# Shaping a minibinder against an Enterococcus ethanolamine utilization protein

Our target is an ethanolamine utilization protein from Enterococcus, possibly a single domain of it.

Target sequence: MKKRILIVGVDDDENRKVAQKIEATSQPIRKLANLLYTNKTILVPSAYLDCPWMHKHIIALQQEASEVLFLVSMNNKKRYPPGFARVFQVPRKGGIVSHVSRKAKKTKEQAELELMEIGCLPPYLSIEFEEKISNQ

The site is mostly helical, with a little loop, and it mixes hydrophobic and charged side chains. We approach it with a 74-residue minibinder.

Starting design: MTERERQRAENKREQAPMIQDAVDYFRAHPEISEEELERMLRAAVIVVAGMFNDNPEEAEEYRQELFRRVRAAQ

A model of the two together, with the target as the first chain:
Amino acid sequence: MKKRILIVGVDDDENRKVAQKIEATSQPIRKLANLLYTNKTILVPSAYLDCPWMHKHIIALQQEASEVLFLVSMNNKKRYPPGFARVFQVPRKGGIVSHVSRKAKKTKEQAELELMEIGCLPPYLSIEFEEKISNQ
Amino acid sequence: MTERERQRAENKREQAPMIQDAVDYFRAHPEISEEELERMLRAAVIVVAGMFNDNPEEAEEYRQELFRRVRAAQ
């Protein structure tokens, strides 16, 4: 069975854009129950992070994953619980999402500390998006 | 019983342990403010809404039962 990258992050739009970057093309997102699937990824709705009694469901998804990618946003102050990533058994990777045109709400150093505090070791991915002003 | 009625019953059966988990969580964490409790429960509704094919009526039923159970246990 082909296993996917499990994407966990604090911002649903950023999570989706990262999944699209991993797919290298725009692919349709398929919804199955309350999860979102692409060919190579599983996206977890960020609302799960706000429900501690549901965290076990995120952890169980690693059975379908080859690794977990934990995303921290430079533009969203929402944080993970301490140690959250340490309970995952599959390889854990951290990523920091930023946007060229947006004012950051935290420093890169703060984002790296958040990833270390949850249990992700460096090096971390830097994922930067550019956004264009649309008149349409 | 129609397929819609069967699916609705199955959804409620799956929801019951999730609601109980929430009840147990807030019982164990009495320090959580009413404001935070409401925010967390509203997030729980968002998480579960996908199980209802985004049916607003069923999502509202879930919300009412979740809040009722959690608050009754306080």

The target presents Ala47, Tyr48, Asp50, Pro52, Trp53, Met54, Lys56 and His57 on helices, and Ala33, Asn34 and Cys51 on loops. The binder meets them mainly with its first two helices.

Every structure and every change in binding you'll see is computed, and none has been checked by experiment. Each variant is built on, and compared with, the best design so far, which I'll call the template.

## T2S/A44N

I'd call T2S/A44N a predicted winner for binding the target. On the binder's second helix, Ala44 touches the target's Trp53, and the longer Asn44 reaches the target's Cys51 as well. Binder Met51 also settles against target Met54. Position 2, in a loop, makes no lasting contact either way, so I suspect the asparagine, though this pair can't separate them. Both mutations enter the template.

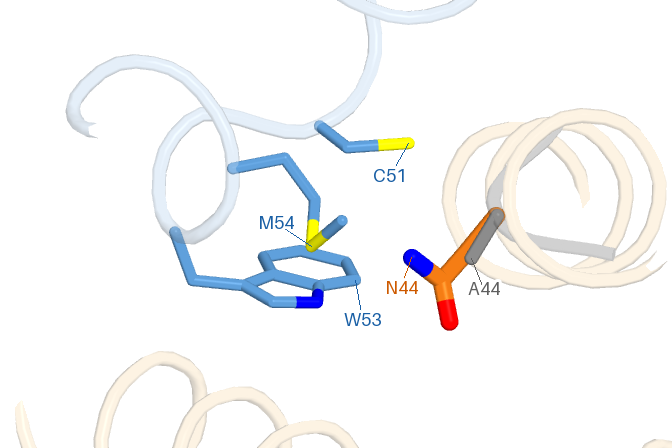
A44N beside target Cys51, Trp53 and Met54, with the old side chain gray, the new one orange and target residues blue. These views use one predicted model apiece and draw its polar contacts as dashes; the description keeps to bonds found in a majority of the models.

## G50S

In the presence of G50S, predicted binding appears diminished. The binder's Gly50, on helix 2, grazes target Lys31, Ala33 and Asn34. Serine loses the brush with Ala33, and binder Met51 leaves target Met54. The hydroxyl gains no hydrogen bond to the target, so perhaps nothing repays that lost packing.

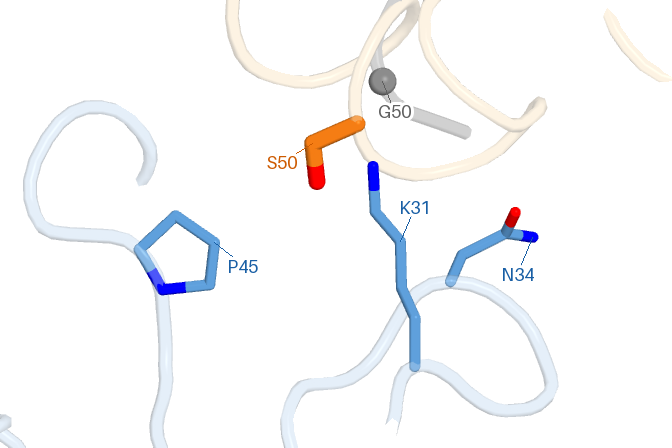
G50S with target Lys31, Asn34 and Pro45.

## A22Y/R39E

Per the model, A22Y/R39E probably impairs recognition of the target severely, and no reliable pose emerges. In the template, binder Ala22 on helix 1 lies against target Trp53, while binder Arg39 on helix 2 forms a salt bridge with target Asp50. Tyrosine may crowd the tryptophan, and glutamate would set one negative charge against another. Either could be responsible.

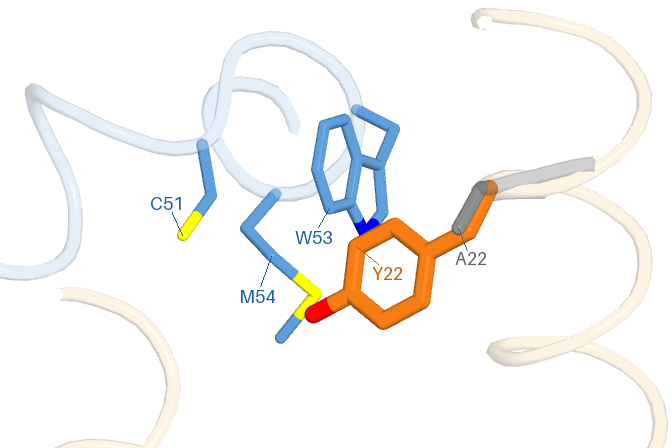
A22Y laid onto the template's pose, with target Cys51, Trp53 and Met54.

## Y25V

Following Y25V, the modelled complex shows greatly impaired binding. Tyr25, on the binder's first helix, covers both Pro52 and Trp53 of the target. Valine keeps only the tryptophan, and binder Ala43 also comes away from target Asp50. Aromatic rings stack well on proline, and a short, branched side chain presumably can't span this patch.

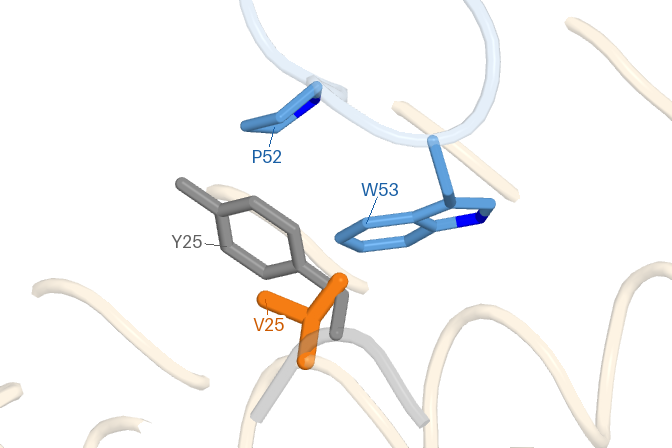
Y25V with target Pro52 and Trp53.

## D21E/G50A

I'd call D21E/G50A a loser for predicted binding. Binder Asp21, on helix 1, rests on target Trp53 and pairs with target Lys56. Glutamate keeps the packing but trades the salt bridge for a hydrogen bond to target His57, while binder Ala50 only grazes target Lys31.

Nearby, binder Met51 moves from target Met54 to Asn34, and binder Asp54 loses its salt bridge to target Lys31. Keeping a charge evidently needn't keep its partner, though we can't divide the blame between these mutations.

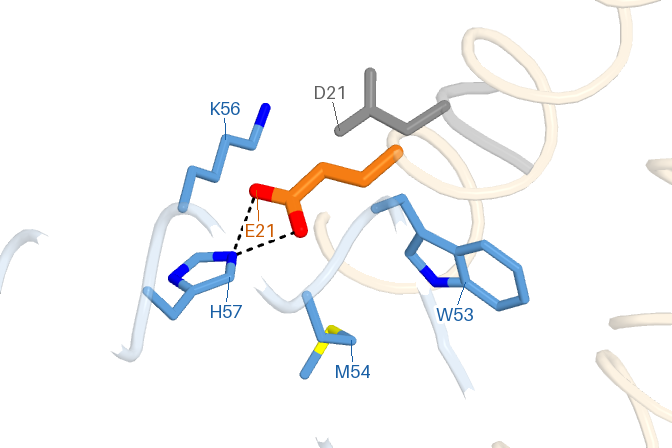
D21E with target Trp53, Met54, Lys56 and His57.

## M18L/G50H

With M18L/G50H present, computed binding appears essentially unaffected. On binder helix 1, Leu18 sits against target Met54, which the template's methionine only skims. Binder His50 lightly touches target Ala33 and Pro45. Meanwhile, binder Val47 loses its backbone hydrogen bond to target Asn34, and the bridge from binder Asp54 to target Lys31 opens.

Gains and losses may cancel. Notice that position 50 can hold a large residue, so size alone doesn't explain the serine result. We keep the template.

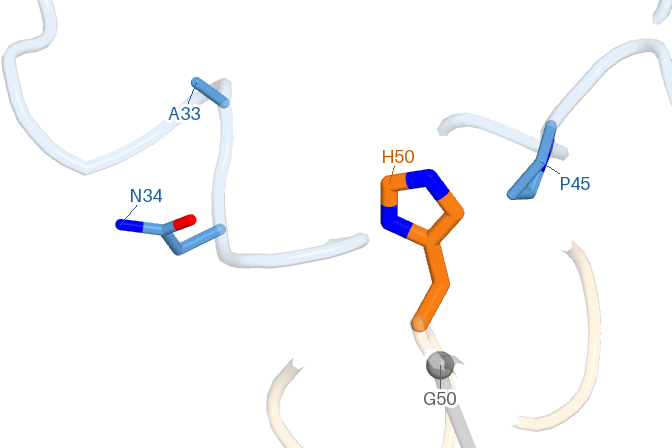
G50H with target Ala33, Asn34 and Pro45.

## N44F

The model says N44F probably weakens recognition of the target. Like the asparagine, binder Phe44 contacts target Cys51 and Trp53, and it extends to target Met54. But binder Met51 loses its own hold on that methionine. My reading is that the ring displaces a neighbor, so the extra hydrophobic bulk brings no net benefit.

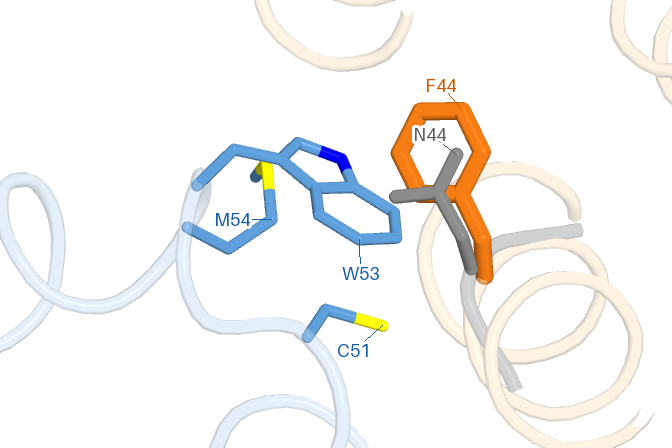
N44F with target Cys51, Trp53 and Met54.

## R39Y/N44K

After R39Y/N44K, the complex shows much poorer predicted binding, and the pose shifts. Binder Tyr39 finds no lasting partner in place of arginine's salt bridge to target Asp50. Binder Lys44 turns to that aspartate, abandoning target Cys51 and Trp53.

Helix 1 picks up contacts with target Met54, Lys56 and His57, but binder Ala43, Val47 and Met51 lose theirs with target Asp50, Asn34 and Met54, respectively. Moving the positive charge along helix 2 doesn't seem to preserve the fit.

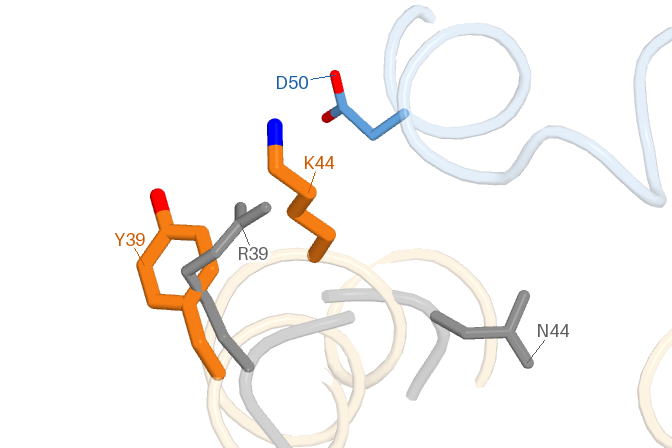
R39Y/N44K near target Asp50, with the old binder laid onto the new pose.

## F26Y/A43G

I'd expect F26Y/A43G to be a loser for binding. Binder Phe26, on helix 1, lies against target Trp53, and tyrosine doesn't maintain that contact. On helix 2, binder Ala43 rests on target Asp50, whereas glycine merely grazes target Ala47. The added hydroxyl may fit poorly, and glycine both removes packing surface and tends to loosen helices. Both could contribute.

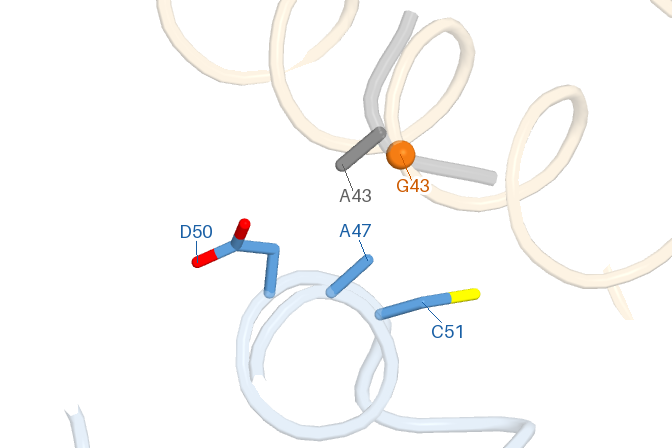
A43G with target Ala47, Asp50 and Cys51.

## Y25W

In the presence of Y25W, modelled binding appears about the same. Binder Trp25 covers target Pro52 and Trp53 just as tyrosine does. The backbone hydrogen bond to target Asn34 passes from binder Val47 to Gly50, and binder Asp54 lets go of target Lys31. Set beside valine, this suggests that position 25 needs a broad aromatic face. With no clear gain, tyrosine stays.

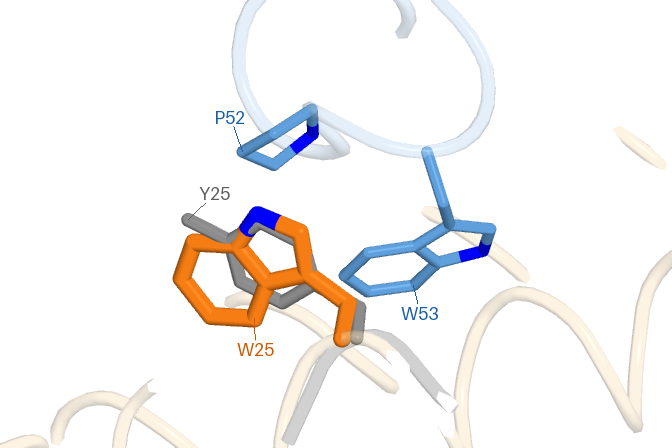
Y25W with target Pro52 and Trp53.

## F26W/M40E

Per the model, F26W/M40E probably damages recognition badly, leaving no trustworthy pose. In the template, binder Phe26 touches target Trp53, and binder Met40, on helix 2, covers target Pro52 and Trp53. Glutamate would bring a charge into that hydrophobic patch, near the target's acidic Asp50. The larger ring at 26 might also be hard to accommodate.

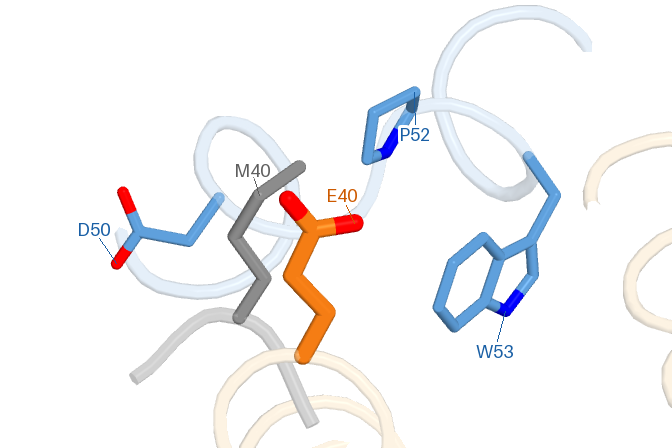
M40E with target Asp50, Pro52 and Trp53.

## D21Y/M40Q

Following D21Y/M40Q, predicted binding falls sharply, and the binder can't be placed with confidence. Tyrosine at binder position 21 removes the charge that pairs with target Lys56. Glutamine at 40 is about methionine's size, but offers a polar amide to target Pro52 and Trp53. I infer that the charge pair, the hydrophobic cover, or both matter here.

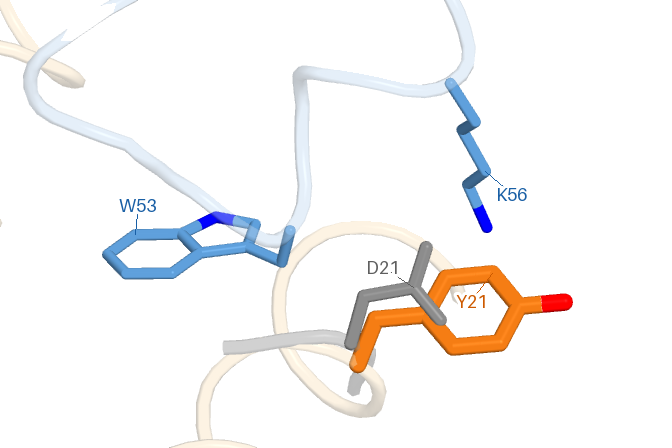
D21Y laid onto the template's pose, with target Trp53 and Lys56.

## D21F/Y25F/F26E/V47M

I'd call D21F/Y25F/F26E/V47M a heavy loser in the prediction, with no dependable pose. On binder helix 1, it removes the partner of target Lys56, strips the hydroxyl from Tyr25, and replaces a ring beside target Trp53 with an acid. On helix 2, it lengthens Val47, which sits on target Ala47 and Tyr48. The first and third changes look harshest chemically, but none is tested alone.

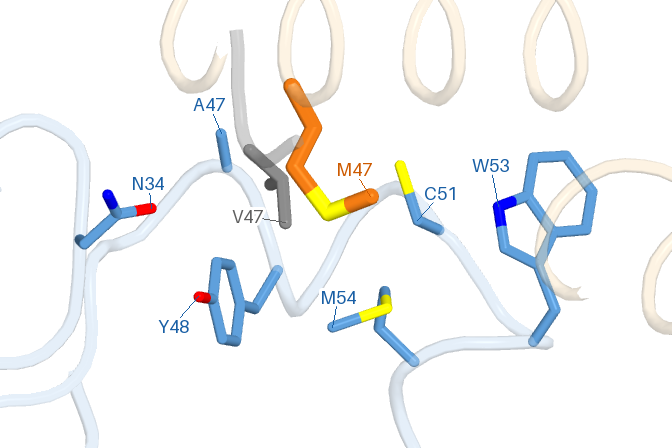
V47M with target Asn34, Ala47, Tyr48, Cys51, Trp53 and Met54.

## D54L

With D54L in place, computed binding appears enhanced. Asp54, in a binder loop, forms a salt bridge with target Lys31, yet leucine makes no persistent target contact. Binder Val47 also loses its backbone hydrogen bond to target Asn34. The contacts don't explain the gain, but both polar links appear dispensable. Leu54 joins the template.

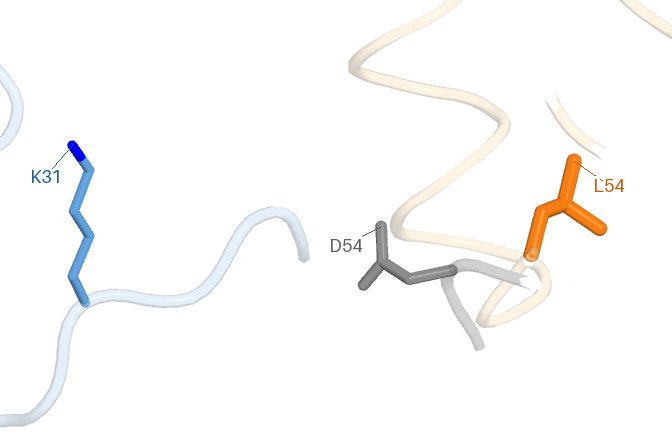
D54L with target Lys31.

## V47I/N53S/Y62F/R69E

According to the model, V47I/N53S/Y62F/R69E probably enhances recognition of the target. Binder Ile47 keeps valine's contacts with target Ala47 and Tyr48, and adds target Cys51 and Met54. Binder Ala43 gains target Ala47, while binder Met51 leaves target Tyr48.

Binder position 53, in a loop, and positions 62 and 69, on helix 3, have no stable target contact before or after. Isoleucine filling a hydrophobic space is the natural explanation, although the others could act indirectly. All four carry forward.

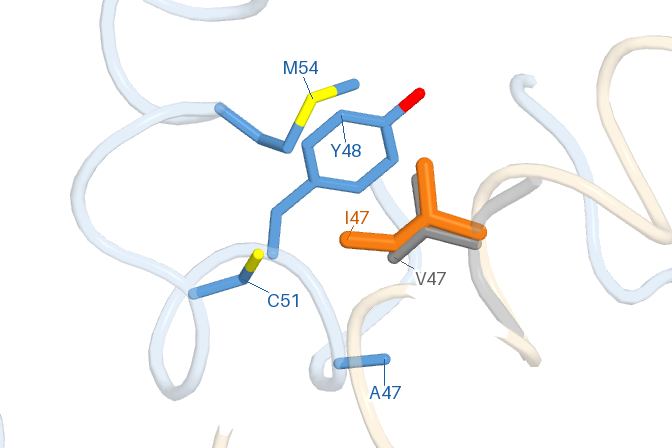
V47I with target Ala47, Tyr48, Cys51 and Met54.

## D21N/F26Q/R39Y/M40Q

Following D21N/F26Q/R39Y/M40Q, the model shows drastically impaired binding and no credible pose. Binder Asn21 and Tyr39 lack the charges that pair with target Lys56 and Asp50. Binder Gln26 and Gln40 replace hydrophobic neighbors of target Trp53 with amides. Packing and charge pairing are plausibly undermined together, so no single mutation can be blamed.

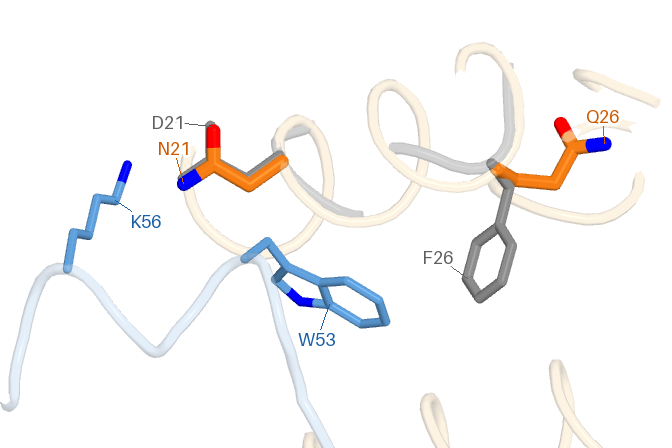
D21N/F26Q laid onto the template's pose, with target Trp53 and Lys56.

## What this target asks of a binder

The best design overall carries T2S/A44N/V47I/N53S/D54L/Y62F/R69E. Its predicted binding is far better than that of the starting design, and its interface is modelled with confidence.

Final design: MSERERQRAENKREQAPMIQDAVDYFRAHPEISEEELERMLRANVIIVAGMFSLNPEEAEEFRQELFREVRAAQ

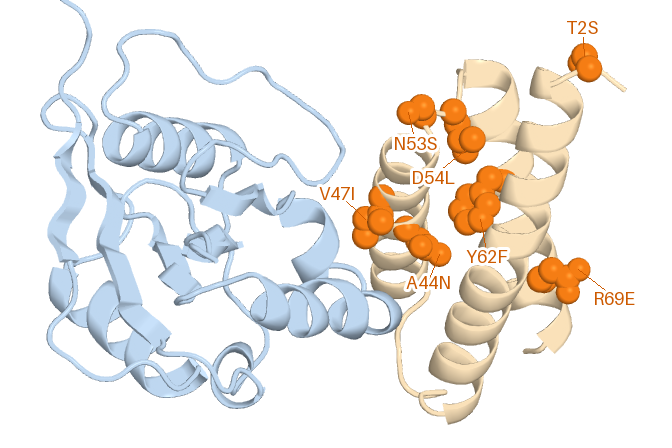
The final complex, with the target pale blue, the binder pale orange and side chains that differ from the start as orange spheres.

The predictions favor enclosing the target's Trp53 between two binder helices. That means a broad aromatic at binder position 25, tyrosine or tryptophan, which also covers target Pro52. Around it sit a small Ala22 and hydrophobic Phe26, Met40 and Leu41. At the edges, they favor binder Asp21 facing target Lys56 and binder Arg39 facing target Asp50, though these were only ever changed alongside other residues.

Along helix 2, the preferred arrangement has binder Ala43 and Ile46 against target Ala47, a modest Asn44 beside target Cys51 and Trp53, and Ile47 reaching across target Ala47, Tyr48, Cys51 and Met54. At binder position 54, leucine is favored over the salt-bridging aspartate.

The predictions argue against valine at binder position 25, phenylalanine at 44 and serine at 50. Above all, avoid combinations that put polar or acidic side chains into the hydrophobic cover over target Trp53, or that remove the charge pairs on either side of it.